A nanobody against an ATP-binding protein: reading the interface one mutation at a time

The target is an ATP-binding protein from a Clostridiaceae bacterium, and the sequence used here may be only one domain of it. Near its start it carries the glycine-rich loop, known as the P-loop or Walker A motif, that typically grips the phosphates of ATP.

Target sequence: MIKVIYGPKGTGKTKLLVDSANRMAKQAKGTVVFIDDSTKLIYDLSHRIRFVNVSEYPPLNHESFFGFICGILSQDYDIEGIFIDRINFITKENIEEFESFFKKLKVLAENHKTLFFITLNGPAEKMPDFLRQYTE

The binder is a nanobody, a single antibody domain that reaches its target mainly through three loops, CDR1, CDR2 and CDR3. Both chains are numbered sequentially along the sequences shown, so the nanobody numbers do not follow an antibody scheme.

Starting nanobody: QVQLVESGGGLVQAGGSLRLSCAASGSVSNILYMGWYRQAPGKQRELVAAISYGGSTDYADSVKGRFTISRDNAKNTVYLQMNSLKPGDTAVYYCNLWLYLGRKAYQYWGQGTQVTVSS

In silico complex, binder last:
């Protein structure tokens, strides 16, 4: 399952994502992963969460980021949830570039029984149609 | 099974206030967050406000500063205080809940409550 929280820039979506990750981590038997482009959130996350700072690695686009996620899953068969803050800030791409990414991610999430929680920043009136299935 | 019961909708004059409530009942363990969505006639459903179990909030820009989401974790109830209502806020308001159980996420929706703001 994939859940996307889409909306304008603000701290509310990130805090919502962090709190949801911490809630899941208390109850999960397996691993919860949190992916961000900085270390600013590390002190807000439970120490049980595997934090991944993508800024430690070469720049990613939506295709290489998908491969990055596959690499994470290949190392740990017991990942229950992956939380991704501001995915369009990680790749620095327009949200419209992500249609194929989400299509592939849906298959990946189903095959691995992994929950994906993702935030994206953008104006409400400019939300791409392909995202609607993930926001409801 | 989870049931969401919404209340507090109705007809109000522009500039007025309403308070919506949504109570979750049934097998309501492991709630990740709850929220309010709305759908105006001829429009797509949109997020209005969300609140995490820990109390963190997110608001649509169109309602920020006018609407306040809050929750009572002991009652598994979420509230939406709507102030300074405008005719553009006229919509069916839906309660939404996400929970995590047995390595699966589940999403539940209320039946919706009508809010009508007259000029």
């Amino acid at each position: 399952m994939i859940k996307v929280i889409y909306g304008p820039k603000g701290t509310g979506k990130t805090k919502l994502l962090v709190d949801s990750a911490n809630r899941m981590a208390k109850q999960a038997k397996g691993t919860v992963v949190f992916i961000d482009d900085s270390t600013k959130l590390i002190y807000d996350l439970s120490h049980r969460i595997r934090f991944v700072n993508v800024s430690e690695y070469p720049p990613l686009n939506h295709e290489s980021f998908f491969g990055f996620i596959c690499g994470i899953l290949s190392q740990d068969y017991d990942i229950e949830g992956i939380f991704i803050d501001r995915i369009n800030f990680i790749t620095k791409e327009n949200i419209e570039e992500f249609e194929s990414f989400f299509k592939k991610l849906k298959v990946l999430a189903e095959n691995h029984k992994t929950l994906f929680f993702i935030t994206l920043n953008g104006p409400a009136e400019k939300m791409p149609d392909f995202l609607r299935q993930y926001t409801e | 099974q989870v049931q969401l019961v919404e209340s507090g909708g109705g007809l109000v004059q522009a500039g007025g206030s309403l308070r919506l409530s949504c109570a979750a009942s049934g097998s309501v363990s492991n709630i990740l967050y709850m929220g309010w969505y709305r759908q105006a006639p001829g429009k797509q459903r949109e997020l209005v406000a969300a609140i995490s179990y820990g109390g963190s909030t997110d608001y649509a820009d169109s309602v920020k500063g006018r609407f306040t989401i809050s929750r009572d974790n002991a009652k598994n109830t979420v509230y939406l205080q709507m102030n300074s209502l405008k005719p553009g806020d006229t919509a069916v308001y839906y309660c939404n809940l996400w929970l995590y159980l047995g390595r699966k996420a589940y999403q539940y929706w209320g039946q919706g409550t009508q809010v009508t703001v007259s000029s």

The site on the target is a mixed surface. One side is a helix presenting Lys13, Lys15, Leu16, Asp19, Ser20, Arg23, Met24 and Gln27. Next to it, strands contribute Met1, Lys3, Ile5, Leu115 and Phe117. Loops add the glycine-rich stretch around Gly10 to Gly12 and an acidic pair, Asp78 and Glu80, while the chain's end brings Asp129, Arg132 and Glu136. Greasy patches therefore lie among charges of both signs. In the starting model, the nanobody's CDR1 and CDR2 lay mostly along the helix, and CDR3 reached the strands and the acidic pair.

No binding was measured for any of these designs: the structures and the outcomes alike are computed predictions.

Round 1 introduced S56L+R103E into the starting design, and the predicted effect was strongly negative. Ser56, in CDR2, had touched the target's Lys15 and hydrogen-bonded to Asp19 through both its side chain and its backbone. Arg103, in CDR3, had formed a salt bridge with Asp78 and Glu80. Neither replacement could be placed reliably in the model. Glu103 would probably have set a negative charge against two others, but the round cannot divide the blame between the two mutations. The starting design remained the working design.

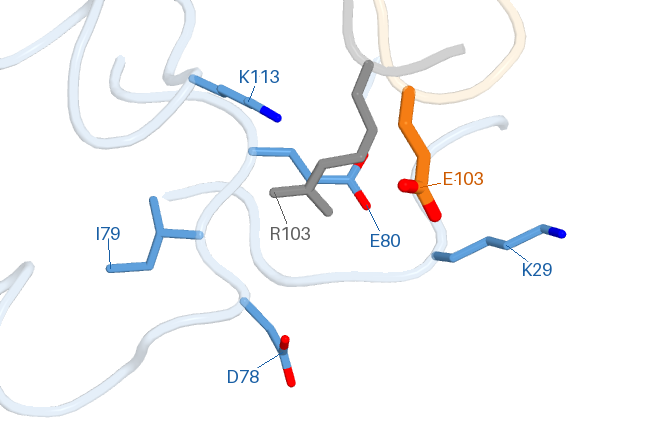
Close-up of R103E, with the old side chain gray, the new one orange, and target residues including Asp78, Glu80 and Lys113 in blue. Only one of the repeated predictions is pictured each time, with dashes for its possible hydrogen bonds; the text counts only contacts that most of the models share.

Round 2 tested R103G alone, and the predicted effect was negative. The arginine's salt bridge with the target's Asp78 and Glu80 had no possible substitute in glycine, and the model gave no trustworthy position for the new residue. The likely reason is that glycine has no side chain with which to meet this acidic pair. The mutation was dropped.

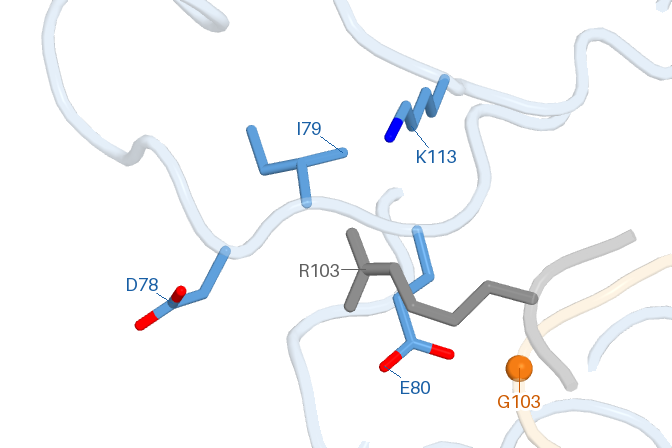
Close-up of R103G, with the target's Asp78, Ile79, Glu80 and Lys113 drawn.

Round 3 made G54A in CDR2, and the predicted effect was positive. Gly54 had sat at the edge of contact with the target's Asp19, whereas Ala54 rested against it. In exchange, the neighboring Ser56 lost its backbone hydrogen bond to the same aspartate. The added methyl group may simply have filled a little more space at the helix. G54A was carried forward in the working design.

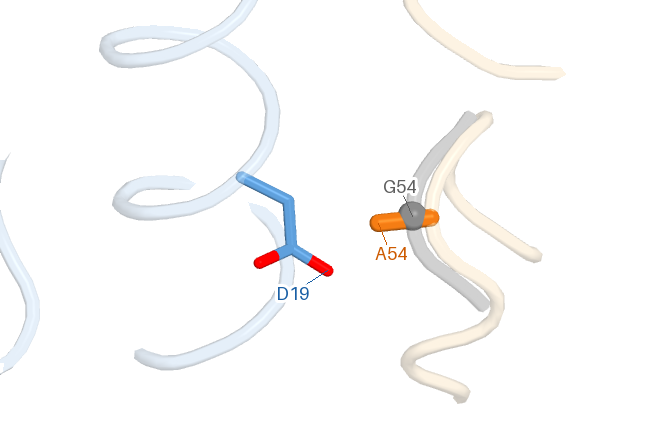
Close-up of G54A beside the target's Asp19.

Round 4 placed I31P in CDR1, and the predicted effect was strongly negative. Ile31 had contributed through its backbone, which hydrogen-bonded to the target's Arg23. With proline there, no dependable contact could be read. Proline's ring restricts the backbone, which probably disturbed the part of the residue that mattered. The working design kept isoleucine.

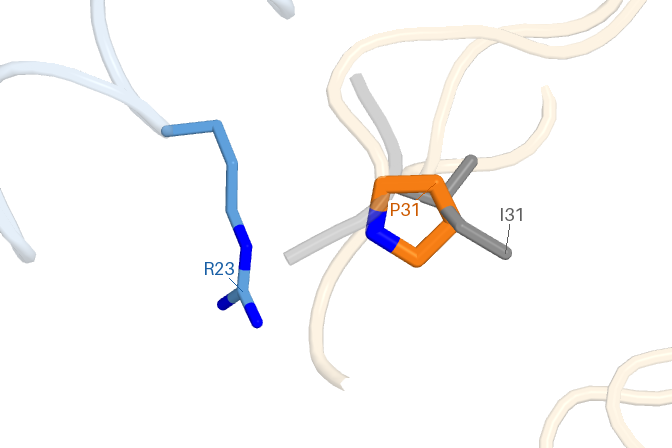
Close-up of I31P, with the target's Arg23 drawn.

Round 5 combined I31V+Y100E, and the predicted effect was strongly negative. In the working design, Ile31 held the target's Arg23 by its backbone, while Tyr100, in CDR3, lay against Met24 and Leu115 and hydrogen-bonded to Glu80. The model settled neither new residue convincingly. Glu100 would likely have faced Glu80 with a matching negative charge, although two mutations made together leave the cause open. Neither was kept.

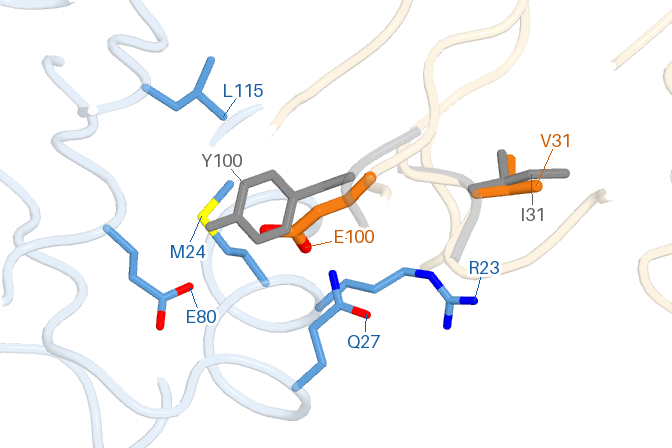
Close-up of Y100E and I31V laid onto the earlier design's pose, with the target's Arg23, Met24, Gln27, Glu80 and Leu115 drawn.

Round 6 changed CDR1 with Y33K, and the predicted effect was strongly negative. Tyr33 had hydrogen-bonded to the target's Lys3 and rested on Lys3, Leu16 and Phe117. Lysine's position could not be modelled with confidence. It would have brought a positive charge toward Lys3 while giving up the aromatic ring, a plausible reason for the drop. Tyr33 stayed.

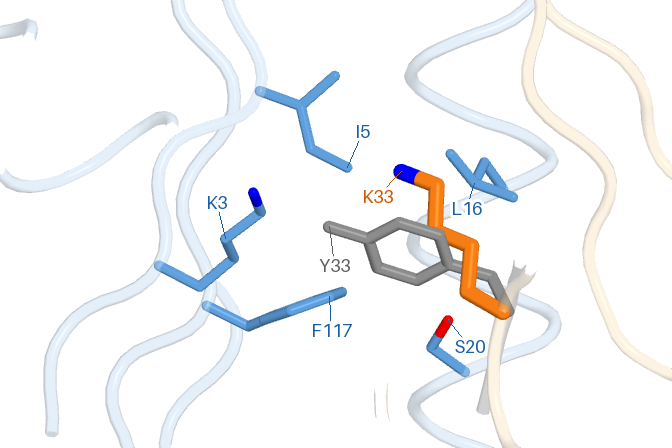
Close-up of Y33K laid onto the earlier design's pose, with target residues including Lys3, Leu16 and Phe117 drawn.

Round 7 made N30G in CDR1, and the predicted effect was positive. Asn30 had hydrogen-bonded to the target's Gln27 and lain against it; Gly30 merely skirted Arg23 and Gln27. Elsewhere, the nanobody's Ala105 gained a contact with Met1. A lost hydrogen bond does not look like an improvement, and the contacts do not explain this one. N30G nevertheless joined the working design.

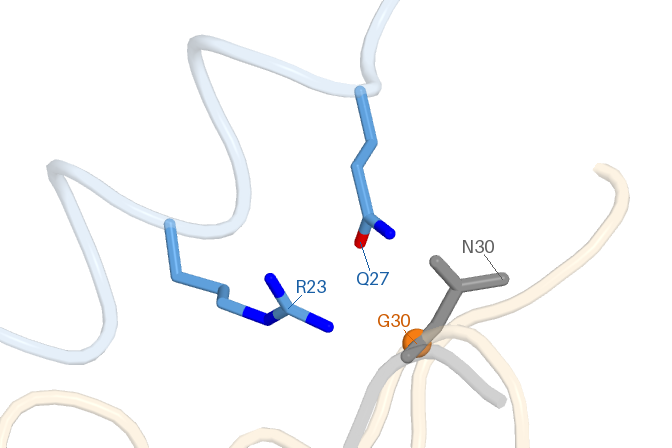
Close-up of N30G near the target's Arg23 and Gln27.

Round 8 paired L32I+D58A, and the predicted effect was positive. In CDR1, Leu32 had touched the target's Arg23, Met24 and Phe117; Ile32 kept the first two and exchanged Phe117 for Ser20. In CDR2, Asp58 had rested on Gly12 and Lys13, while Ala58 kept only Gly12. Tyr59 gained a backbone-to-backbone hydrogen bond with Thr11, but Tyr33 no longer rested on Lys3 and Ala105 lost Met1. Asp58 had shown no salt bridge with Lys13, so shedding its charge may have cost little. Which mutation helped could not be told, and both were carried forward.

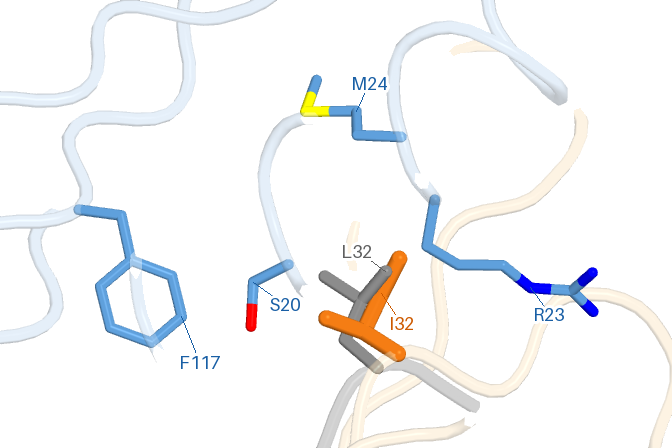
Close-up of L32I, with the target's Ser20, Arg23, Met24 and Phe117 drawn.

Round 9 returned to CDR1 with I31V alone, and the predicted effect was neutral. Before and after, residue 31 used its backbone to hydrogen-bond to the target's Arg23. Valine is only slightly smaller than isoleucine and equally nonpolar, so an unchanged prediction is unsurprising. The working design retained Ile31.

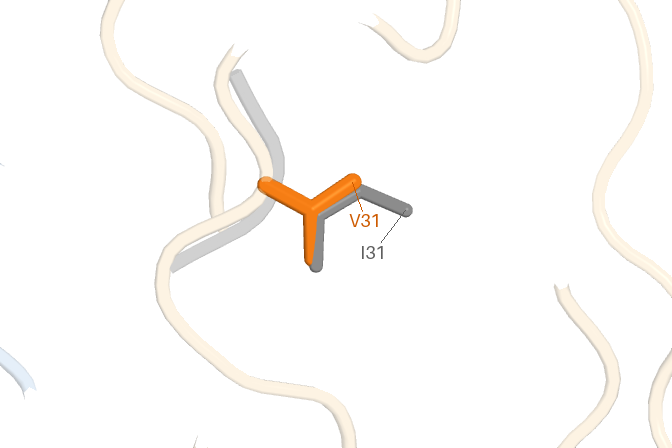
Close-up of I31V, where no target residue is close enough to be drawn.

Round 10 made Y59L in CDR2, and the predicted effect was again neutral. The recorded contact here was a hydrogen bond between the nanobody's backbone and that of the target's Thr11, and it survived the change. Since the side chain took no recorded part, its identity probably mattered little. Tyr59 remained.

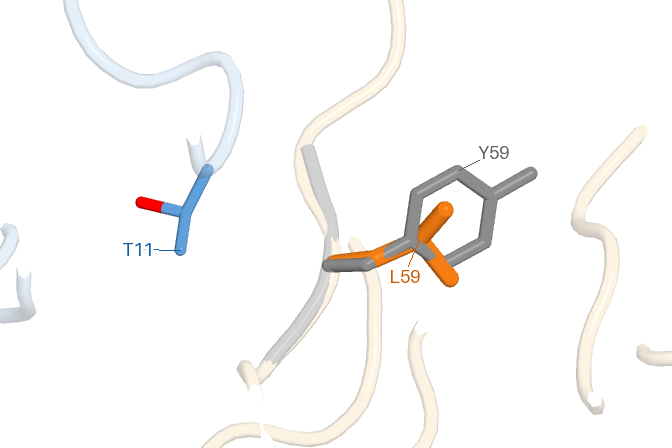
Close-up of Y59L beside the target's Thr11.

Round 11 put Y100R into CDR3, and the predicted effect was strongly negative. Tyr100 now rested on the target's Met24 and Glu80 and hydrogen-bonded to Glu80. Arginine could in principle have attracted that glutamate, yet the model found no reliable place for it. Losing the aromatic ring beside Met24 may have outweighed any gain in charge. The working design was unchanged.

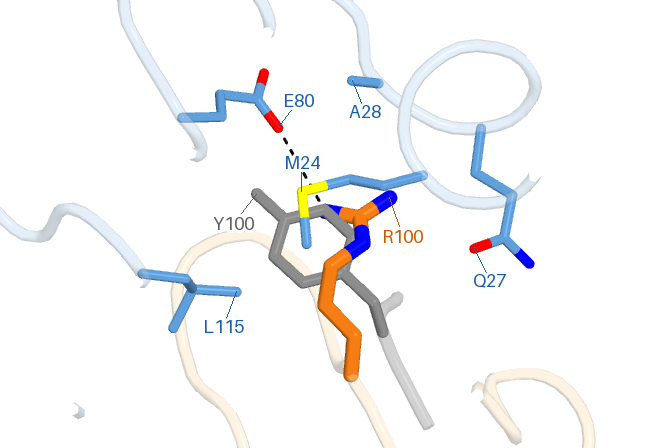
Close-up of Y100R, with target residues including Met24, Glu80 and Leu115 drawn.

Round 12 made Y53Q in CDR2, and the predicted effect was negative. Tyrosine and glutamine both lay against the target's Arg23, so the contact survived in name. Ala105 regained Met1, while the framework residue Tyr37 lost a hydrogen bond to the backbone of Thr135. Perhaps the broad aromatic ring covered Arg23 better than the slimmer glutamine did. Tyr53 was kept.

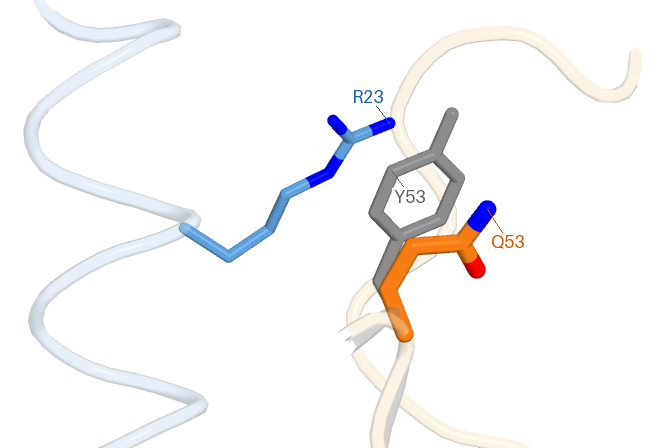
Close-up of Y53Q against the target's Arg23.

Round 13 tested Y100F, and the predicted effect was strongly negative. Phe100 still touched the target's Met24 and also reached Ala28, but it lost both the contact and the hydrogen bond with Glu80. The two side chains differ by a single hydroxyl group, so the missing polar link to Glu80 is the likeliest reason. Tyr100 stayed.

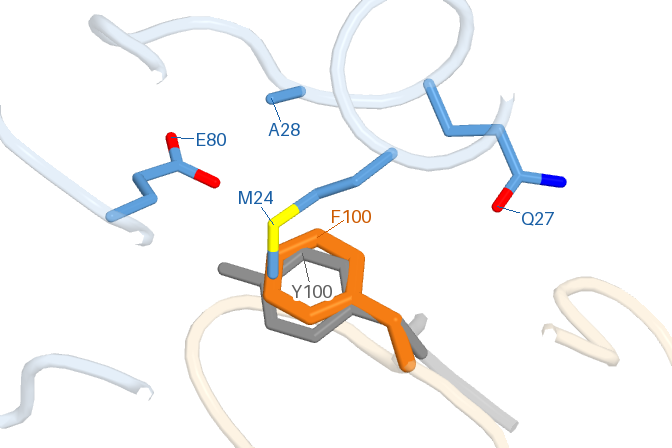
Close-up of Y100F, with the target's Met24, Gln27, Ala28 and Glu80 drawn.

Round 14 made W98L in CDR3, and the predicted effect was positive. Trp98 had spread over the target's Met1, Lys3 and Leu115, whereas Leu98 rested on Phe117. Contacts appeared elsewhere in the nanobody: Gln44 hydrogen-bonded to Asp129, Arg45 lay against Glu136, and Ala50 met Leu16. The smaller side chain may have let its neighbors settle closer. W98L entered the working design.

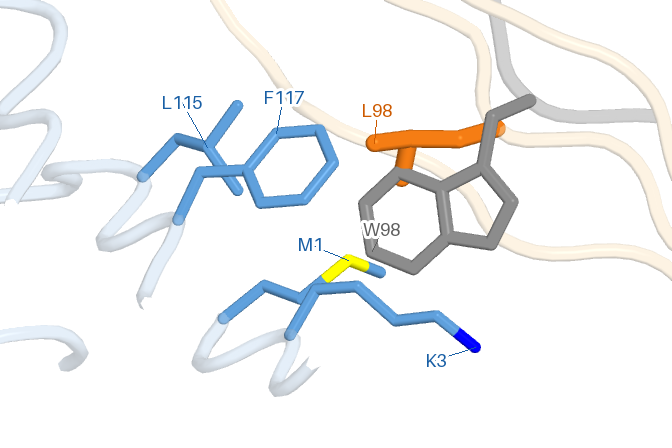
Close-up of W98L, with the target's Met1, Lys3, Leu115 and Phe117 drawn.

Round 15 combined Y33R+Y100F, and the predicted effect was negative. Tyr33 had hydrogen-bonded to the target's Lys3 and touched Phe117; Arg33 instead brought a like charge near Lys3. Phe100 kept Met24, Ala28 and Glu80 and added Gln27, but lost the hydrogen bond to Glu80. Tyr37 lost its hydrogen bond to Lys3 while gaining contact with Glu136, Gln44 lost Asp129, and Ala50 lost Leu16. Charge repulsion at Lys3 may have contributed, but the two mutations cannot be separated. Neither was adopted.

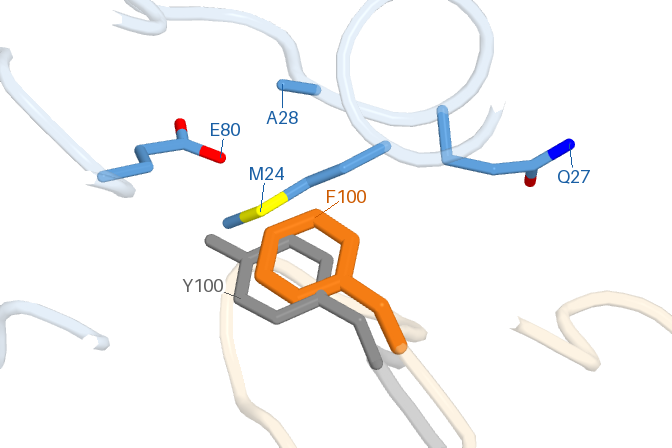
Close-up of Y100F, with the target's Met24, Gln27, Ala28 and Glu80 drawn.

Round 16 made Q107E near the end of CDR3, and the predicted effect was neutral. Gln107 had hydrogen-bonded to the target's Lys3 and to the backbone of Glu136. Glu107 formed a salt bridge with Lys3 and touched Met1, but gave up the link to Glu136. Ala58 also gained Leu16. The new charge pairing may have roughly balanced the lost hydrogen bond. The working design kept glutamine.

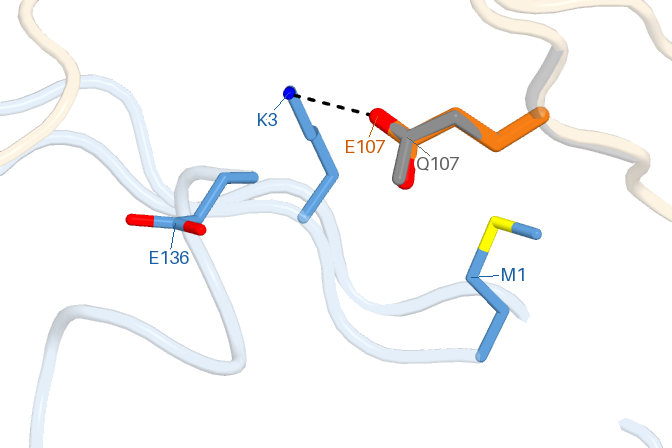
Close-up of Q107E, with the target's Met1, Lys3 and Glu136 drawn.

Round 17 paired Y59Q+R103N, and the predicted effect was neutral. Residue 59 kept its backbone hydrogen bond with the target's Thr11. Asn103 lost the salt bridge with Asp78 and Glu80 and only grazed Lys29 and Glu80, while Ala58 gained Leu16. Asparagine is at least polar and adds no negative charge, which may be why it was tolerated, though the contacts alone do not account for so small a change. The working design stood.

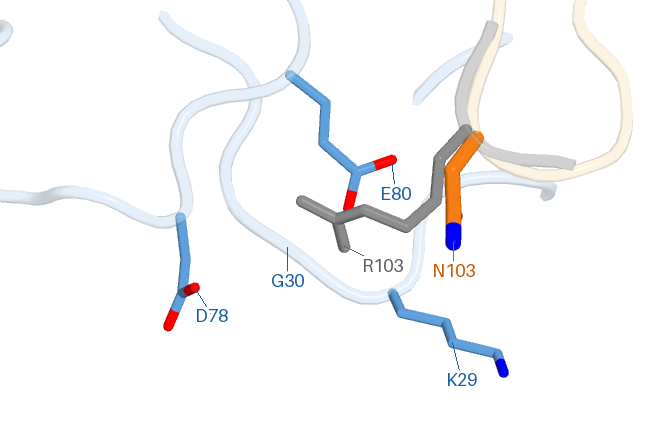
Close-up of R103N, with the target's Lys29, Gly30, Asp78 and Glu80 drawn.

Round 18 made I32L, restoring the starting residue in CDR1, and the predicted effect was positive. Leu32 kept the target's Arg23 and Met24 but gave up Ser20. Gln44 gained a hydrogen bond to the backbone of Met127, and Leu98 and Gln107 both came to rest on Lys3, while Tyr37 and Asn96 lost hydrogen bonds to that lysine. Leucine's differently branched side chain may fit this patch better, though the shifts elsewhere blur the cause. I32L was adopted.

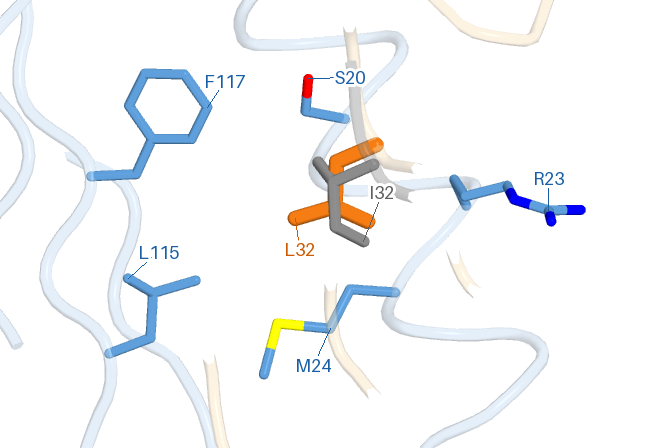
Close-up of I32L, with target residues including Ser20, Arg23, Met24 and Phe117 drawn.

That last working design was the best of the run. It differs from the start by N30G, G54A, D58A and W98L, and the predicted effect of the whole set was strongly positive.

Final nanobody: QVQLVESGGGLVQAGGSLRLSCAASGSVSGILYMGWYRQAPGKQRELVAAISYAGSTAYADSVKGRFTISRDNAKNTVYLQMNSLKPGDTAVYYCNLLLYLGRKAYQYWGQGTQVTVSS

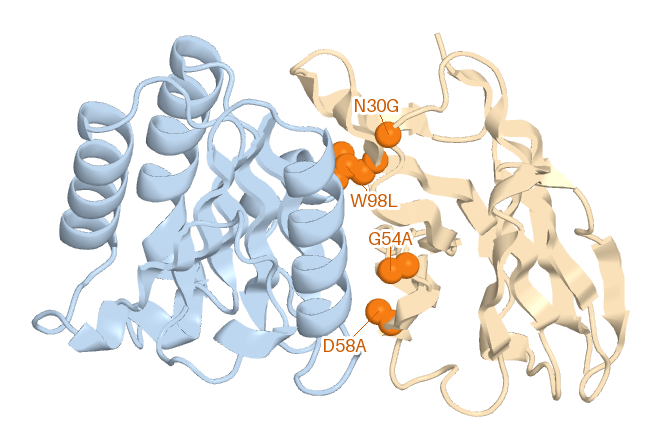
The whole final complex, with the target pale blue, the binder pale orange, and the side chains that differ from the start as orange spheres.

What this target wants, as far as the predictions go, begins with a tyrosine at position 100. They favor a ring beside Met24 together with a hydroxyl that can hydrogen-bond to Glu80: phenylalanine and arginine each fared much worse alone, and glutamate did so alongside I31V, a mutation that was neutral by itself in a later design. Tyrosine is also favored at 33, near Lys3, Leu16 and Phe117. Lysine there was strongly unfavorable, and arginine failed in company with Y100F, so positive charge facing Lys3 is best avoided.

Along the helix, the predictions favor tyrosine over glutamine at 53, against Arg23, and alanine over glycine at 54, beside Asp19. Position 31 works through its backbone, so isoleucine or valine suits it and proline does not. At 32 a nonpolar side chain fits near Met24, with leucine preferred over isoleucine in the final setting; the earlier gain with isoleucine came together with D58A, so alanine at 58 is promising but not proven on its own. Glycine did better than asparagine at 30, for reasons the contacts do not show. Ser56 makes sensible polar contacts with Lys15 and Asp19, but its one replacement was never tested alone.

In CDR3, leucine is favored over tryptophan at 98, near Lys3 and Phe117. Arginine at 103 suits the acidic pair Asp78 and Glu80. Glycine was worse there, and glutamate failed alongside S56L, yet asparagine was tolerated together with Y59Q, so the salt bridge looks useful rather than indispensable. Position 107 accepts glutamine or glutamate facing Lys3, and position 59, which works through its backbone, appears tolerant. Overall, the predictions favor keeping the tyrosines, matching charge to the local surface, and choosing modest nonpolar side chains where the target is greasy.